User: What surface does this minibinder cover on its target, the bacterial FMN reductase NtaB?

Target: MPITSDAFRSALRHFPAGVTIVTIKAGAEQHGLTVSAFTSVSPEPPLIMVCIDRRHSAHALLERPGATFAVNILRADQRALSDRFAYVKDEDRFAVGDWRTAATGAPILADALAWLDCTIYTRQSAGTHTLYIGEVQASHVPEPDVAPLIYWNRDYRALKLDCADEG

Starting binder: SYTRDEFIYKFEDFFVEQMQKQGYDPNPDPVEFKLLDIMAGDPELAKLIERDPDDPDRYRLTPKGQRAYEAFLREVARR

In silico complex, binder last:
Amino acid sequence: MPITSDAFRSALRHFPAGVTIVTIKAGAEQHGLTVSAFTSVSPEPPLIMVCIDRRHSAHALLERPGATFAVNILRADQRALSDRFAYVKDEDRFAVGDWRTAATGAPILADALAWLDCTIYTRQSAGTHTLYIGEVQASHVPEPDVAPLIYWNRDYRALKLDCADEG
Amino acid sequence: SYTRDEFIYKFEDFFVEQMQKQGYDPNPDPVEFKLLDIMAGDPELAKLIERDPDDPDRYRLTPKGQRAYEAFLREVARR
């Protein structure tokens, strides 16, 4: 018998994760949502995966032919954007942030920690979610020495980077 | 009353539906992500939940929340 959802979540919240905003383009429409269920999959071809709840409106957009998405990995100082793309309603989420495009038309956060601009390679239903495997068409690391935004044990966490001044 | 984890586990589908009715578009990934904080911070959704007055680390539905949950369960049973 599988474990309960409570036991499952109790174990998994001890796995620290980076925080991303997944952004989607399908025709004239775009959407964005905060996602921590992200992983690398393969370097050749260059594949990543994001996990999207089938109840979320982004799911319908990702199912459209020709839909693309980007993964925007957040810096430690981008908590407000993370919250915005998790729960702001009744306004344009993209009104805050420096959003551009690269190869696929999906919105790119220009000052993200890193971004990965993807076409959909494959998808798979898995329980309550759909796994979207993306093939990375373009990527960038705007500022490589900046700390990531981390989610661990129900809250945002900051990494303390080593002090460079050993004077 | 319930611990935070028990509360989220038991009522997640209900909370997601109530949030959607208020115009939110939640993405509760396989690991908990701010679901209860969103509930507590919204004027209408906050009416559905409360901390246990005898143990502030525990949670329960308000009487209004319990009635809404029972209605939710009846709706789910019709599917």

Model: Two binder helices and their connecting loop cover a mixed surface, including the target's aromatic Tyr87 and Tyr151 and its positively charged Arg9, Arg13, Arg55 and Arg154. All structures and changes in binding here are computed, not measured.

User: What does isoleucine in place of the binder's Pro26 do?

Model: Predicted binding is unchanged. This loop proline grazes the target's His56, whereas isoleucine packs against its Ala86 and Tyr87. The pose shifts and other contacts are traded, so the starting design remains the reference.

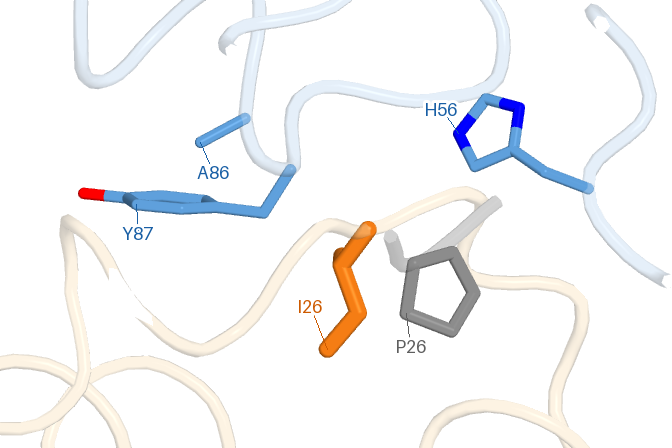
Isoleucine in place of Pro26 near the target's His56, Ala86 and Tyr87, with the old side chain gray, the new orange and target residues blue. These views use one predicted model apiece and draw its polar contacts as dashes; the discussion ignores those that don't recur across predictions.

User: And arginine in place of Pro28, with tryptophan in place of Asp42?

Model: This variant is strongly disfavored by the calculation. Pro28's backbone hydrogen-bonds to the target's His129, and Asp42 brushes its Lys89. The variant has no reliable pose, and neither mutation can be singled out.

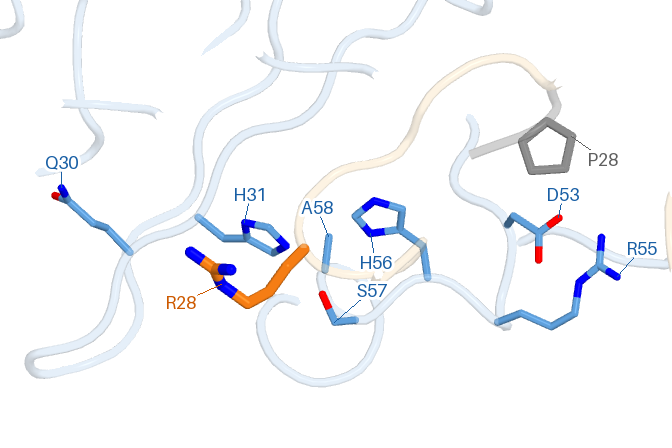
Arginine in place of Pro28, overlaid on the earlier pose near the target's Asp53, Arg55 and His56.

User: Asparagine in place of Asp25, with leucine in place of Asp29?

Model: The pair is expected to hurt. Asp25 hydrogen-bonds to the target's His31, His56 and Ser57, and Asp29 to its Ser36. Disturbing these polar contacts may be the cost, but the variant's placement is too uncertain to tell.

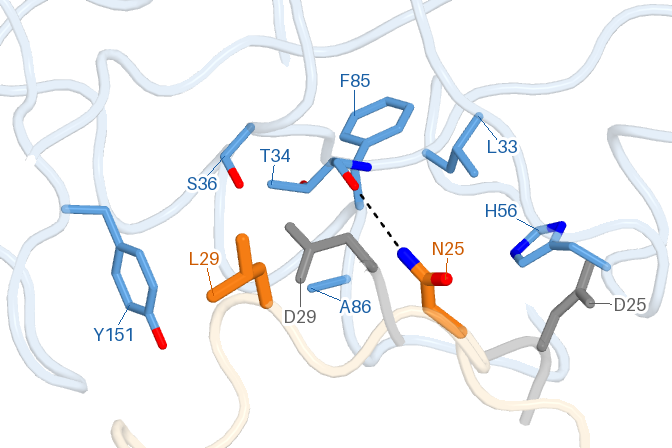
Asparagine in place of Asp25 and leucine in place of Asp29, with the target's Thr34, Ser36 and His56.

User: What about valine in place of Pro30?

Model: Predicted binding is improved. Early in the second helix, proline lies against the target's Phe8 and His129. With valine the pose shifts, and the side chain meets the target's Thr34, perhaps a better seat for a compact hydrophobic group. This variant becomes the reference.

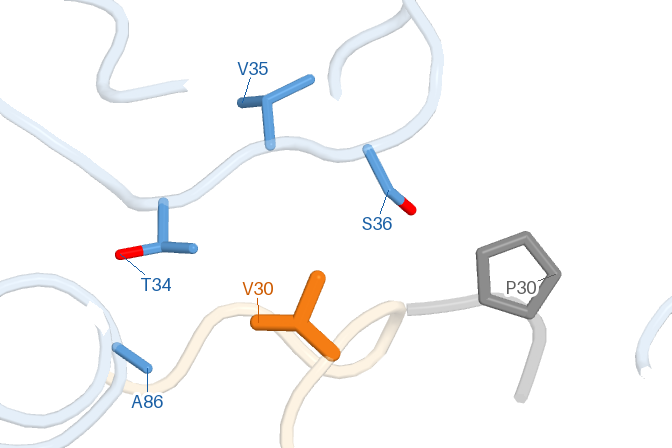
Valine in place of Pro30 near the target's Thr34 and Val35, with the old binder overlaid on the new pose.

User: Isoleucine in place of Pro28?

Model: That is expected to enhance affinity, and it carries forward. Proline now rests on the target's Asp53 and Arg55, while isoleucine only skims Arg55. The benefit may be indirect: the binder's Glu12 and Val16 engage that arginine, and Val30's backbone hydrogen-bonds to the target's Tyr151.

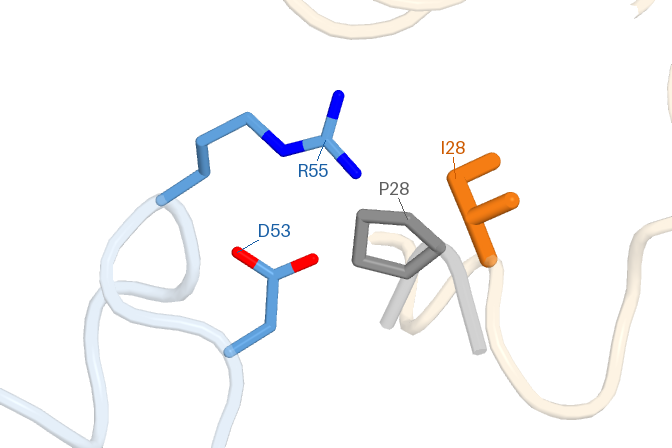
Isoleucine in place of Pro28, beside the target's Asp53 and Arg55.

User: Phenylalanine in place of Val30?

Model: The calculation shows no preference, so valine stays. The ring keeps valine's contacts with the target's Thr34 and Tyr151 and also reaches its Val19, Ser36 and Tyr156. More contact need not mean tighter predicted binding.

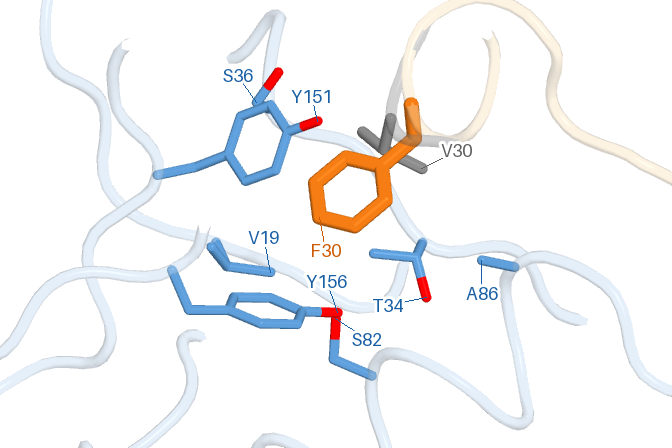
Phenylalanine in place of Val30, among the target's Val19, Thr34, Tyr151 and Tyr156.

User: Serine in place of Asp13, with glutamate in place of Gly23?

Model: This variant is much less likely to bind, by the model. Asp13 forms a salt bridge with the target's Arg55, and Gly23 sits near its Lys89 and Asp90. No dependable pose emerges. Losing the bridge or crowding the loop could each be responsible.

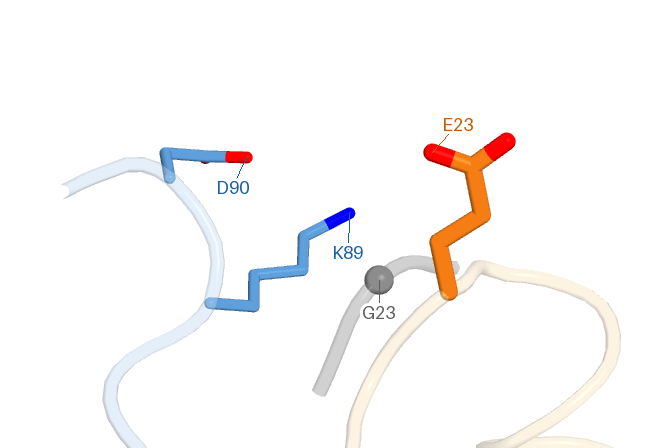
Glutamate in place of Gly23, near the target's Lys89 and Asp90.

User: How does isoleucine in place of Pro26 fare on the current reference?

Model: It is expected to make no real difference, and proline stays. Light contact with the target's His56 and Ala86 gives way to packing against its Tyr87.

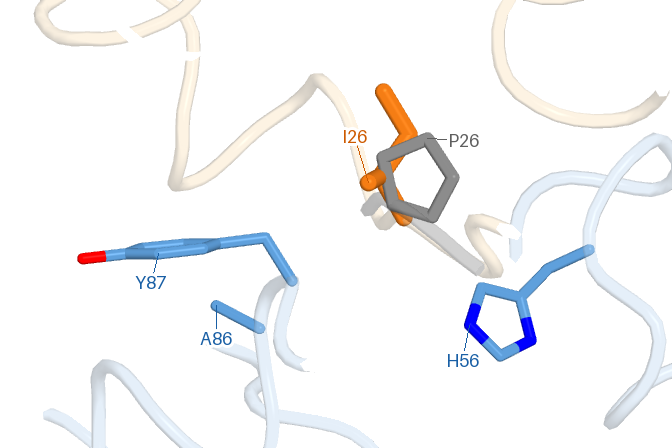
Isoleucine in place of Pro26, with the target's His56, Ala86 and Tyr87.

User: Glutamine in place of Glu6?

Model: Predicted binding holds level. Neither residue makes lasting contact with the target from this spot on the first helix, so the reference stands.

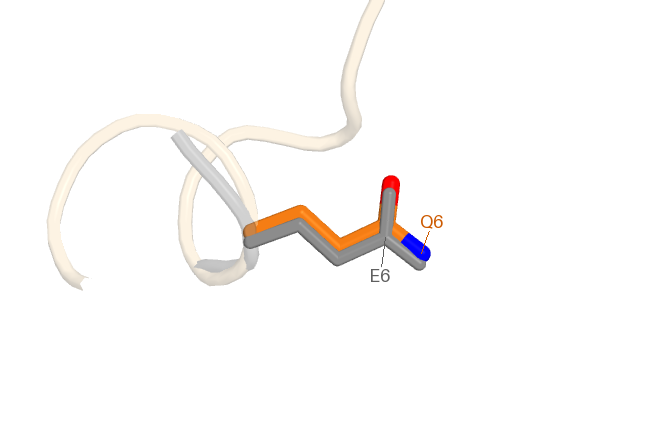
Glutamine in place of Glu6, with no target residue close enough to draw.

User: Tyrosine in place of Glu32?

Model: Affinity is expected to stay similar, and glutamate remains. Its salt bridges to the target's Arg13 and Arg154 give way to packing on the target's Arg9, while the binder's Tyr9 loses contacts. The ring may roughly compensate.

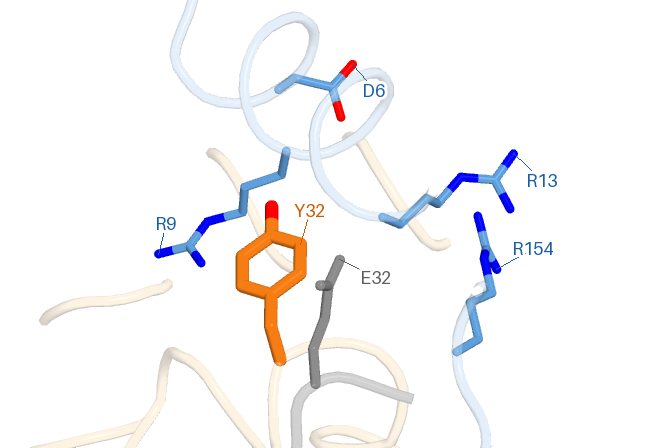
Tyrosine in place of Glu32, among the target's Arg9, Arg13 and Arg154.

User: Serine in place of Asn27, with phenylalanine in place of Val31?

Model: Together they are favored by the calculation, giving a new reference. Serine keeps asparagine's hydrogen bonds to the backbone of the target's Thr34 and Ala86, and also nestles against Ala86. Valine touches the target's Ala86 and Tyr87, while phenylalanine settles on Tyr87. A snugger loop or aromatic packing could explain the gain.

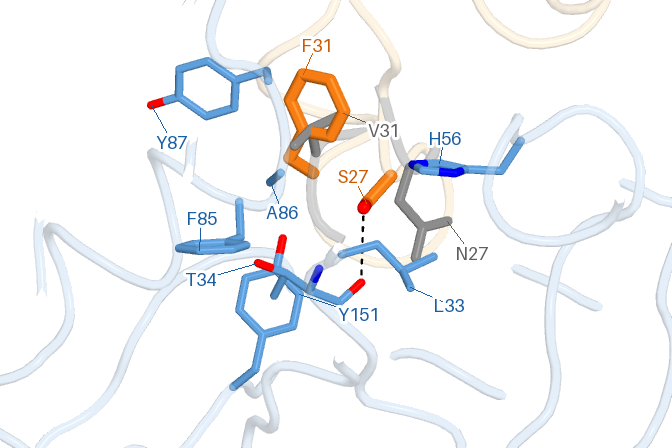
Serine in place of Asn27 and phenylalanine in place of Val31, near the target's Thr34, Ala86 and Tyr87.

User: Glycine in place of Asp5?

Model: That is expected to reduce affinity. Asp5's salt bridge to the target's Arg154 disappears, as does the hydrogen bond from the binder's Tyr9 to that arginine. Glycine may also loosen the first helix.

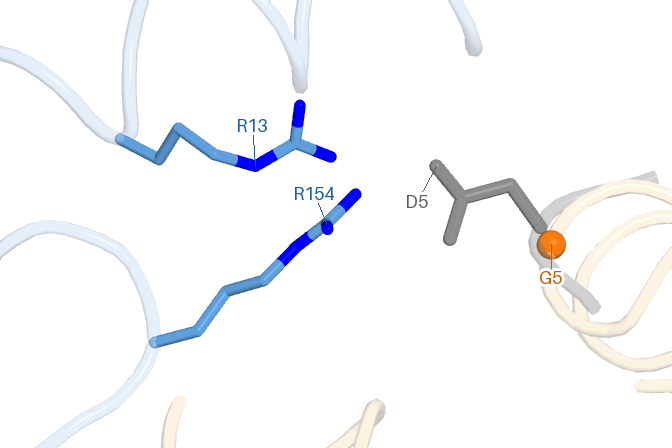
Glycine in place of Asp5, near the target's Arg13 and Arg154.

User: And isoleucine in place of Pro26, alongside Ser27 and Phe31?

Model: Here predicted binding is reduced. Like proline, isoleucine only grazes the target. Binder Gly23 loses its backbone hydrogen bond to target Asp90, and binder Lys34 its salt bridge to target Asp83. Since the mutation is neutral in earlier designs, its cost seems to depend on its neighbors.

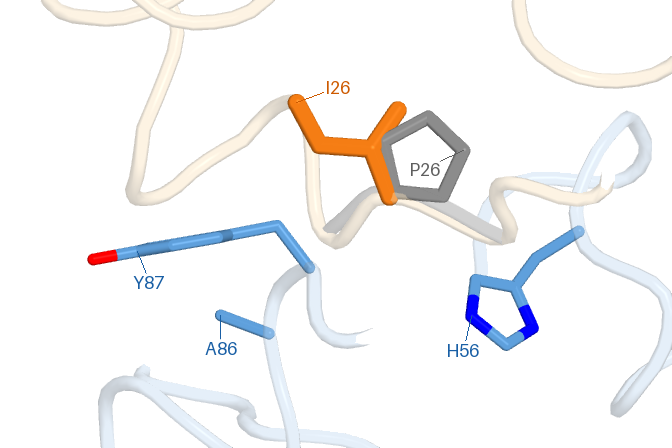
Isoleucine in place of Pro26, beside the target's His56, Ala86 and Tyr87.

User: Asparagine in place of Ser27, with phenylalanine in place of Val30?

Model: The combination is expected to hurt considerably. Asparagine keeps the bond to the target's Thr34 but loses serine's contacts with its Ala86, while the ring again reaches its Val19 and Tyr156. These two residues are tolerated together with Val31, so they may fit poorly with Phe31.

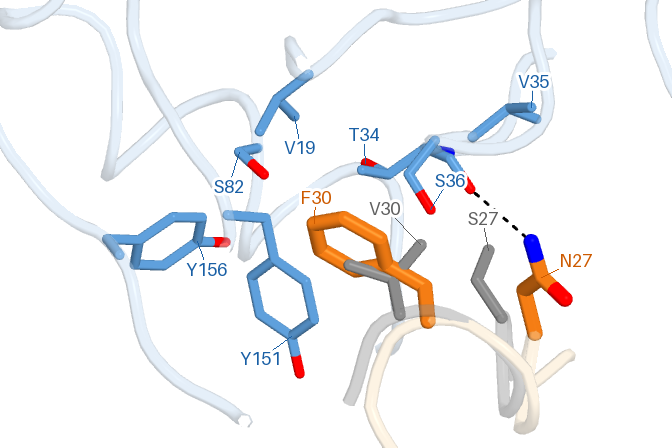
Asparagine in place of Ser27 and phenylalanine in place of Val30, near the target's Thr34, Tyr151 and Tyr156.

User: Isoleucine in place of Pro26, with asparagine in place of Ser27?

Model: This variant is disfavored by the calculation. Isoleucine gains packing on the target's Tyr87, and asparagine on its Leu33, but position 27 lets go of the target's Ala86. The links to the target's Asp90 and Asp83 vanish, as with isoleucine alone, so asparagine's share is unclear.

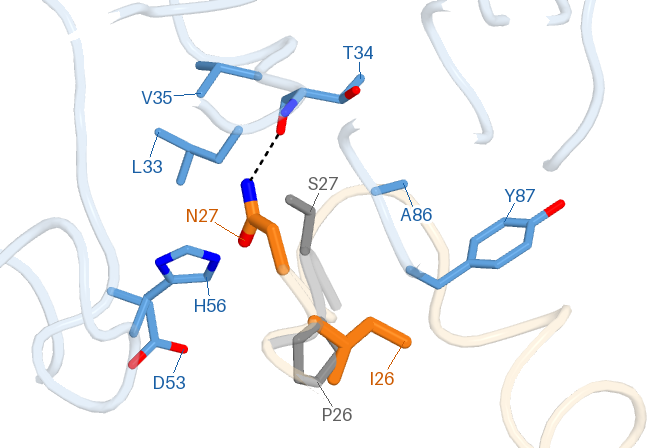
Isoleucine in place of Pro26 and asparagine in place of Ser27, near the target's Leu33, Ala86 and Tyr87.

User: Arginine in place of Phe33, with proline in place of Arg51?

Model: Predicted binding is essentially unchanged, so neither is kept. At position 33, both side chains lie against the target's Arg154. Position 51, in a binder strand, makes no consistent target contact either way.

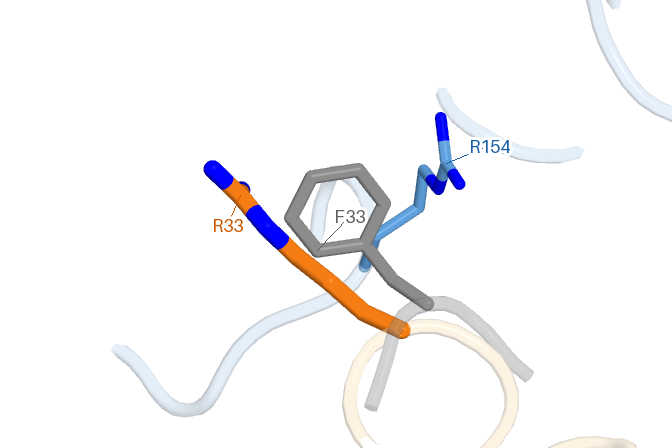
Arginine in place of Phe33, beside the target's Arg154.

User: Which design is best overall?

Model: The one carrying Ser27, Ile28, Val30 and Phe31. It is far more likely to bind than the start, by the model, and its interface is confidently predicted.

Final binder: SYTRDEFIYKFEDFFVEQMQKQGYDPSIDVFEFKLLDIMAGDPELAKLIERDPDDPDRYRLTPKGQRAYEAFLREVARR

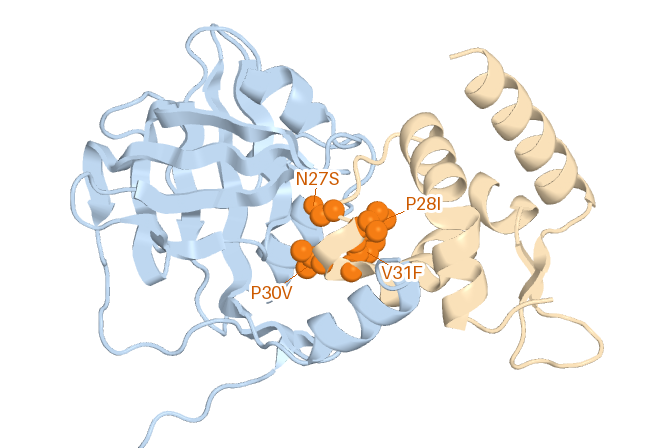
The final complex, with the target pale blue, the binder pale orange and side chains that differ from the start as orange spheres.

User: What does this target want from a binder?

Model: The predictions favor a close-fitting loop leading into a hydrophobic helix start. Binder Asp25 hydrogen-bonds to the target's His31 and Ser57, and small, polar Ser27 fits against its Thr34 and Ala86. Isoleucine beats proline at 28. Compact Val30 packs on the target's Thr34, Val35 and Tyr151, and aromatic Phe31, favored jointly with Ser27, on its Tyr87.

Around these, the modelled interface pairs opposite charges: the binder's acidic Asp5, Glu12 and Asp13 meet the target's Arg154, Arg9 and Arg55, and its Lys34 meets the target's Asp83. Binder positions 6, 32, 33 and 51 appear more forgiving.

The predictions argue against glycine at 5 and, in the final design, isoleucine at 26 or Asn27 combined with Phe30. Arg28 with Trp42, Asn25 with Leu29, and Ser13 with Glu23 are also disfavored, though only as pairs.